The binder covers a patch of helix, strand and loop on dihydrodipicolinate reductase from Pseudooceanicola marinus, where hydrophobic side chains lie among charged ones. All structures and binding effects here are computed, not measured, and may be mistaken.

The target: MSLSHHTVPHGLCALACLAFLSPPAEASDTHTISNRNDFVALVAGAQLSALGVTMRIDGDGRIRGEMLGTGLSGRWHWRDDLFCRQLSWGDRRSKEECQTVTLISQTLRFTSDAGEGQSKDFWLRR

The starting nanobody: EVQLVESGGGLVQPGGSLRLSCAASGFTIRIYLIAWFRQAPGKEREGVSGIDLLFGRTYYADSVKGRFTISSDNAKNTVYLQMNSLRPEDTAVYYCARGRLSPRGGFSPENMDYWGKGTLVTVSS

Computed backbone of the complex, before any changes:
Amino acid sequence: MSLSHHTVPHGLCALACLAFLSPPAEASDTHTISNRNDFVALVAGAQLSALGVTMRIDGDGRIRGEMLGTGLSGRWHWRDDLFCRQLSWGDRRSKEECQTVTLISQTLRFTSDAGEGQSKDFWLRR
Amino acid sequence: EVQLVESGGGLVQPGGSLRLSCAASGFTIRIYLIAWFRQAPGKEREGVSGIDLLFGRTYYADSVKGRFTISSDNAKNTVYLQMNSLRPEDTAVYYCARGRLSPRGGFSPENMDYWGKGTLVTVSS
């Protein structure tokens, strides 16, 4: 018991507690996908959805979908513990990017630059 | 190497209970369908129960509903089948199997890619 007339500031304590209680993922609810077979088991037959983007990732190395109403396609392969892919939409084609893949509940997080870059989350639907 | 190892089989009287365990290694059970099948002598292998931990779904054959309960311990990467109110017709070799998750929830033998060696359950007076 630290304070006789001080209440812990409700907003500051609540914000600090909420910040620490909401880490990016709970340990038991997070799983890094570290091999090709597990990745395929997770995505094959599933739709991956994000704002303005839907896609399907086939076990044969193809990616199919839509981005803002424009057809999206691509190729992927697994290298070491990374998902490496190249996307095309309209007349544009991305460079190959290699990403870590993390399952958080029913959300699949792809993190660029082998886990050091920006993340993009997709909701899995089956 | 993917492995599934069943244990917990044995001889039990009618009305008794057994708990089967399926210890998995080489993969996480969390992203696969884990199912129990059984095969009695002279009969085809049939589905008994299955668990889809990713979407929180469980499946039971009509013949075992209310008597059998499937569960898991994710920390031990193990699936359990609690079998209560056992009957002589439950006598079979019980197999644990792994399959990929499906939108339609199919857990027929054709959809399984790895099988354990089985554990014998005998229900007899």

Numbering is sequential along each chain, with no antibody scheme. Initially, the binder's CDR1 meets target Asp29, His31 and the helix bearing Asp38, Ala41 and Leu42, while CDR2 and CDR3 reach target Arg126. Each design mutates the baseline, the best binder so far.

Is Arg30Ser + Ile31Arg + Leu101Pro predicted to improve on the baseline? No, it is a step backward, with no reliable pose. Serine is too short for binder Arg30's salt bridge to target Asp29, and arginine puts a charge where Ile31 lay against target Asp38 and Leu42. Either could matter, as could changing Leu101, which touched target Arg126.

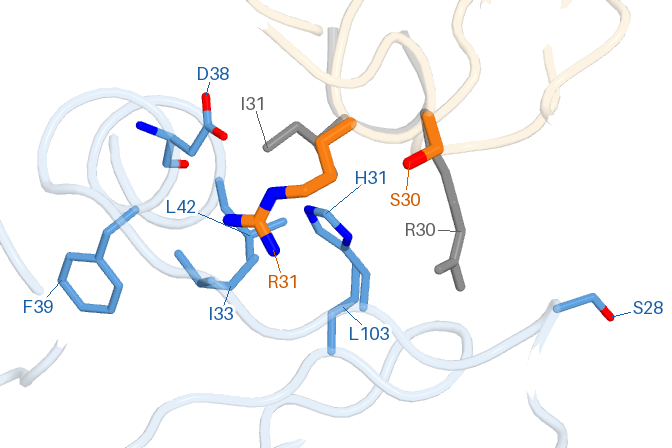
Ile31Arg and Arg30Ser overlaid on the baseline pose near target His31, Asp38 and Leu42, with old side chains gray, new ones orange and target residues blue. Throughout, dashed lines are the polar contacts of just the one model drawn; the description keeps to bonds found in a majority of the models.

Would Arg30Phe + Leu101Thr + Pro103Ser be expected to bind less well than the baseline? No, about as well. Binder Phe30 trades the salt bridge for packing against target His31 and Leu103, while Thr101 and Ser103 hydrogen-bond to target Arg126. Gains and losses may cancel, and the baseline stays.

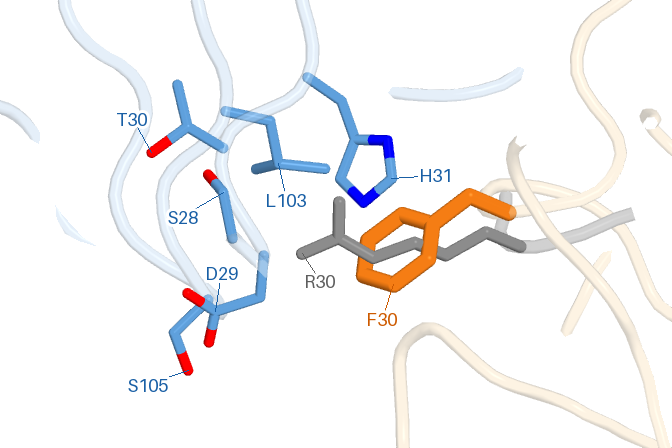
Arg30Phe near target Asp29, His31 and Leu103.

How does Leu54Val + Leu101Ala rate in prediction: helpful, harmful or neutral? It helps, and becomes the baseline. In CDR2, Leu54 only grazed the target, whereas Val54 rests on target Leu42. Ala101 lets go of target Arg126, but binder Phe55 gains target Leu124. Smaller side chains may let the loops settle better.

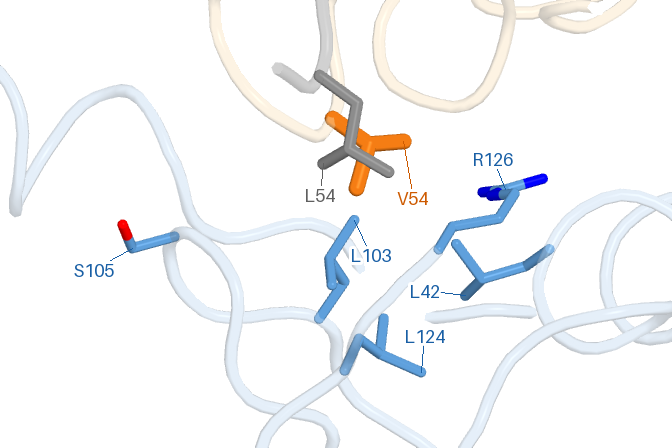
Leu54Val near target Leu42, Leu103 and Leu124.

Is Thr28Asn + Phe55Gln + Arg100Trp likely to harm binding? Yes, severely: the prediction finds no dependable pose. Binder Phe55 spread across target Gln106, Leu124, Arg125 and Arg126, a surface that polar glutamine probably covers poorly. Thr28 touched target His31 and Arg100 had no stable partner, but neither mutation can be cleared.

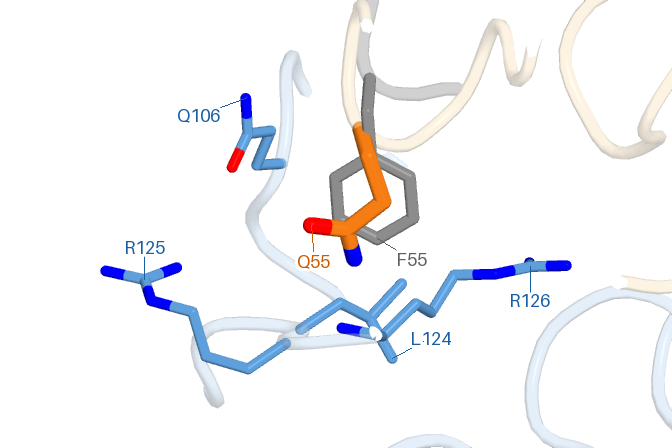
Phe55Gln near target Gln106, Leu124, Arg125 and Arg126.

Is Arg30Gln + Ile31Trp + Tyr32Ile a predicted help, a hindrance or neither? A major hindrance, leaving the pose uncertain. In CDR1, Arg30 bonded to the backbone of target Ser105, and Ile31 fitted against target Ile33 and Asp38, where tryptophan may be too bulky. Isoleucine also lacks the hydroxyl with which Tyr32 bonded to target Asp38.

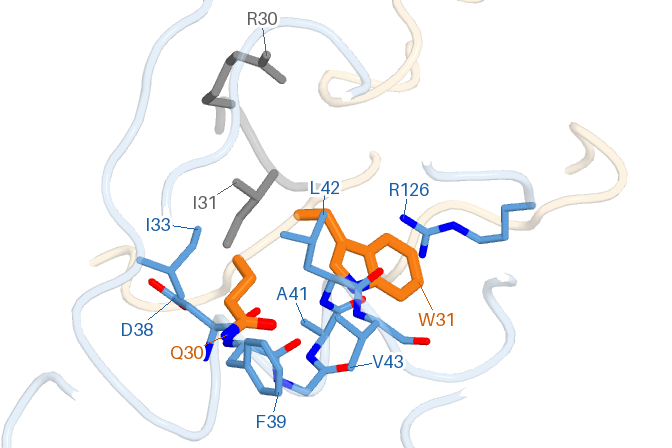
Ile31Trp and Arg30Gln overlaid on the baseline pose near target Ile33, Asp38 and Leu42.

Which way does predicted binding move with Arg30Asp + Val54Ile? Sharply downward, with no convincing pose. Binder Arg30 lay along target His31 and Leu103, and aspartate would bring a short, negative side chain near target Asp29. That seems more disruptive than enlarging Val54 against target Leu42, though the effects are not separated.

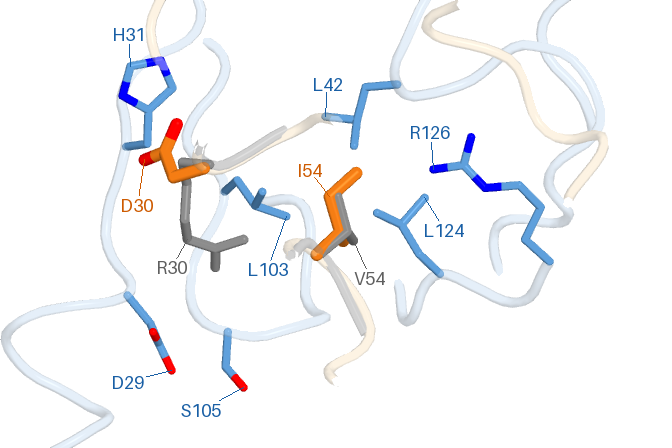
Arg30Asp and Val54Ile overlaid on the baseline pose near target Asp29, Leu42 and Leu103.

Does Val54Ile + Phe55Met improve on the baseline in the model? No, it falls behind. Binder Ile54 still touches target Leu42. Met55 keeps target Arg126 and makes a backbone hydrogen bond with Gln106, but gives up Leu124 and Arg125, suggesting that a flat ring suits this spot better. Binder Arg57 also loses its bond to target Arg126's backbone.

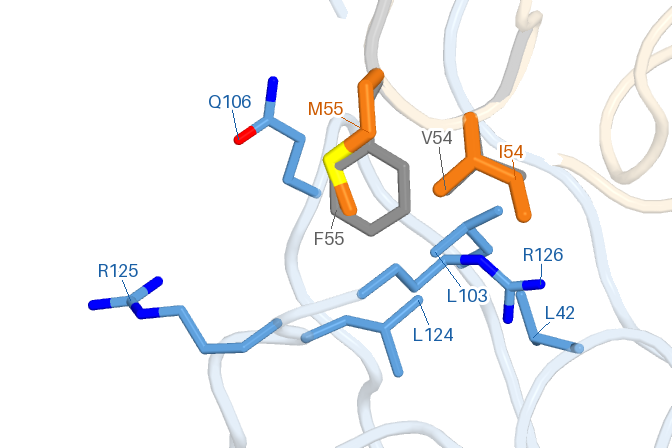
Phe55Met and Val54Ile near target Leu42, Leu124 and Arg126.

Should Thr28Asn + Val54Ala + Ala101Pro bind less well? No, it is predicted to bind better, and all three mutations carry forward. Binder Asn28's amide adds a hydrogen bond to target His31, Ala54 contacts target Leu103 instead of Leu42, and Pro101 meets target Arg126. Binder Asp52 gains a salt bridge to that arginine, so the benefit may be shared across the loops.

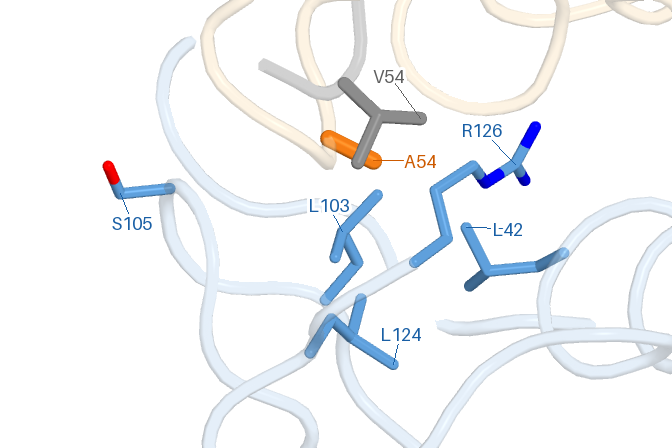
Val54Ala near target Leu42 and Leu103.

Does Leu33Ala + Arg100Met + Asp113Leu help, hurt or do neither? It hurts the prediction badly, and no clear pose emerges. Binder Leu33 and Asp113 had no lasting target contacts, but Arg100 in this baseline hydrogen-bonds to the backbone of target Ala41 and Ala44. Methionine cannot donate those bonds, a plausible cause.

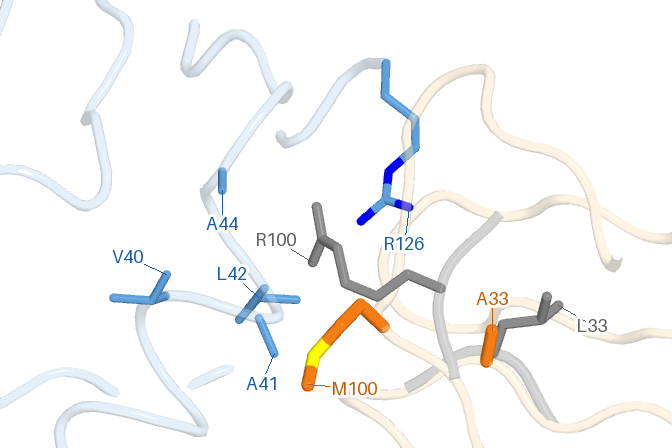
Arg100Met and Leu33Ala overlaid on the baseline pose near target Ala41 and Ala44.

Is Arg30Lys + Asp52Gly + Leu53Tyr expected to be harmful? Yes, it fares worse. Binder Lys30 adds backbone bonds to target Asp29 and Thr30, and Tyr53 to target Asp29 and Ser105. However, glycine removes the salt bridge to target Arg126, and binder Arg57 and Arg100 lose backbone bonds. The new contacts apparently fail to compensate.

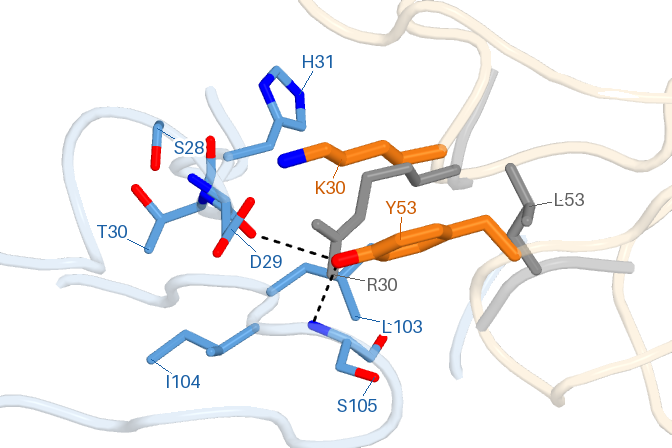
Arg30Lys and Leu53Tyr near target Asp29, Thr30 and Ser105.

What is the computed verdict on Asn28Leu + Ile31Val + Phe55Tyr? A hindrance. The pose shifts: binder Leu28 leaves target His31 for a backbone bond with Asp38, Val31 trades target His31 and Ile33 for Leu42, and Tyr55 retains only target Arg126. Binder Asp52's salt bridge disappears too. Even modest side-chain changes may unseat this arrangement.

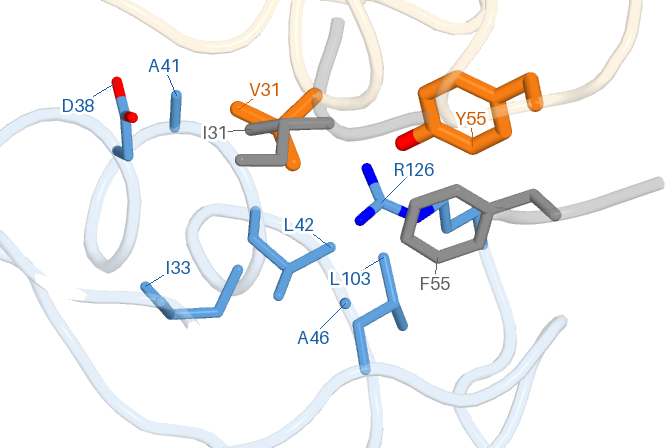
Ile31Val and Phe55Tyr near target Ile33, Leu42 and Arg126.

In which direction does Arg30Tyr + Ile31Val + Arg100Asn take modelled binding? Far downward, without a trustworthy pose. Binder Arg30's contact with target Asp29 and Ile31's with His31, Ile33 and Asp38 are both at stake. Asparagine is also probably too short to reach the target backbone at Ala41 and Ala44 as Arg100 did.

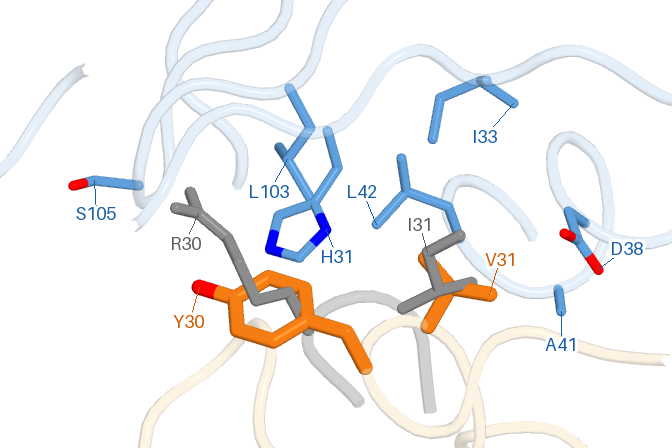
Ile31Val and Arg30Tyr near target His31, Ile33 and Asp38.

Is Leu33Ala + Asp52Glu + Pro103Glu a predicted improvement? Yes, and it becomes the baseline. Binder Glu52 preserves the salt bridge to target Arg126, while positions 33 and 103 lack steady target contacts before and after. Glutamate's longer reach might help, but the contacts do not explain the gain.

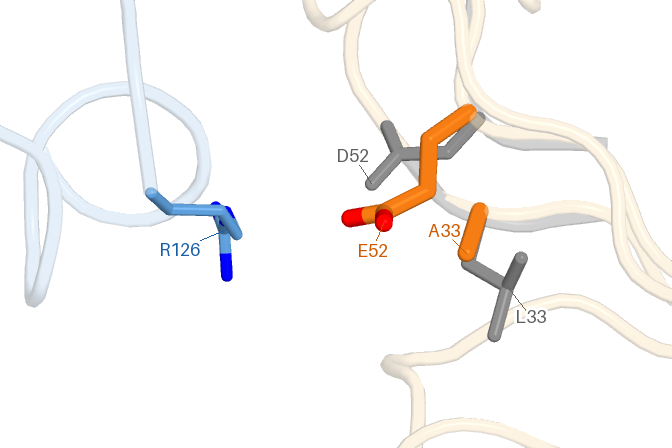
Asp52Glu and Leu33Ala with target Arg126.

Would Ile31Thr + Tyr32Asp + Gly56Glu weaken computed binding? Yes, greatly, and the pose becomes unreliable. Threonine offers less hydrophobic surface to target Ile33 and Leu42 than binder Ile31 did. Aspartate replaces Tyr32's hydrogen bond to target Asp38 with likely repulsion. Gly56 only brushed target Gln106.

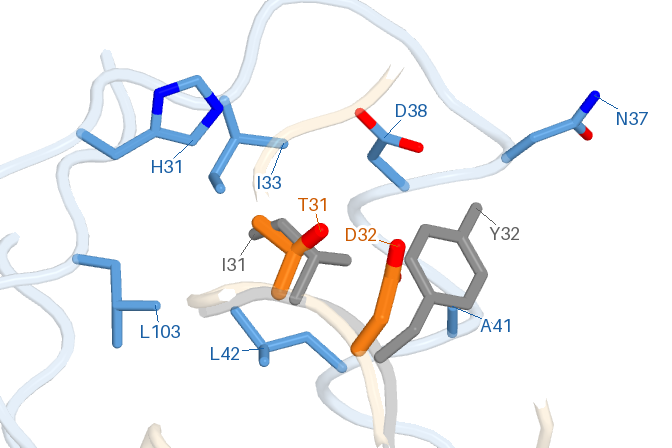
Ile31Thr and Tyr32Asp overlaid on the baseline pose near target Ile33, Asp38 and Leu42.

How does Tyr32Leu + Gly56Arg + Arg57Gly rate? It is predicted to hurt greatly, with no settled pose. Leucine cannot reproduce binder Tyr32's bond to target Asp38. Arg57's bond to target Arg126's backbone presumably goes too, and an arginine at binder position 56 may not substitute.

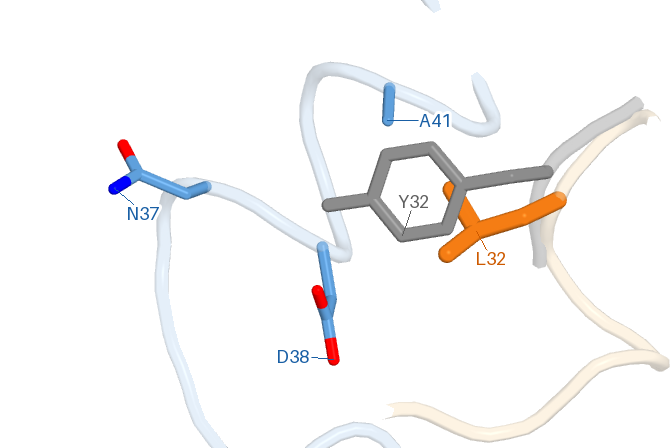
Tyr32Leu overlaid on the baseline pose near target Asn37, Asp38 and Ala41.

Is Leu53Ala + Phe55Ser + Gly56Tyr likely to damage modelled binding? Yes, heavily, leaving no credible pose. Binder Leu53 and Gly56 hardly reached the target, but Phe55 covered target Ala46, Leu124, Arg125 and Arg126. Serine is probably too small to replace it, and losing glycine could also strain the loop.

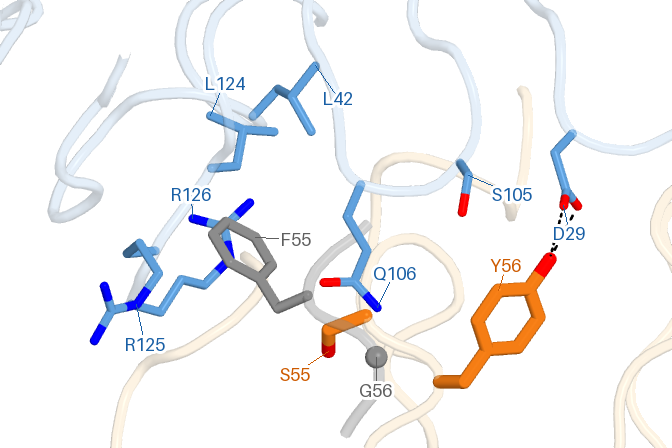
Phe55Ser and Gly56Tyr near target Gln106, Leu124 and Arg126.

The best design overall carries Thr28Asn + Leu33Ala + Asp52Glu + Leu54Ala + Leu101Pro + Pro103Glu. It is predicted to bind far better than the start, with a confidently modelled interface.

Its sequence: EVQLVESGGGLVQPGGSLRLSCAASGFNIRIYAIAWFRQAPGKEREGVSGIELAFGRTYYADSVKGRFTISSDNAKNTVYLQMNSLRPEDTAVYYCARGRPSERGGFSPENMDYWGKGTLVTVSS

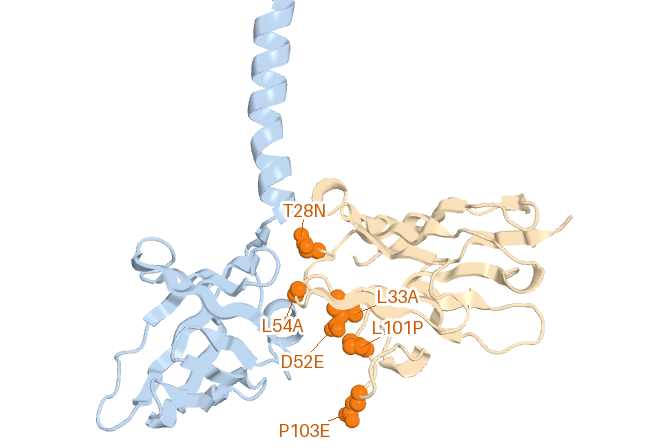
The final complex, with the target pale blue, the binder pale orange and side chains that differ from the start as orange spheres.

Since mutations always came in groups, preferences at single positions are inferences. In CDR1, the predictions favor Asn28 for hydrogen bonding to target His31, hydrophobic Ile31 against target Ile33 and Leu42, and Tyr32 for bonding to target Asp38. Arginine suits binder position 30, near target Asp29, although one design with phenylalanine there holds level.

In CDR2, they favor an acidic residue at 52 to pair with target Arg126, a small hydrophobic one at 54 beside target Leu103, Phe55 across target Leu124 to Arg126, and Arg57 for bonding to target Arg126's backbone. They disfavor acids at binder positions 30 and 32, near the target's aspartates, and every design that replaces binder Ile31, Tyr32, Phe55, Gly56 or Arg100 is predicted to fare worse.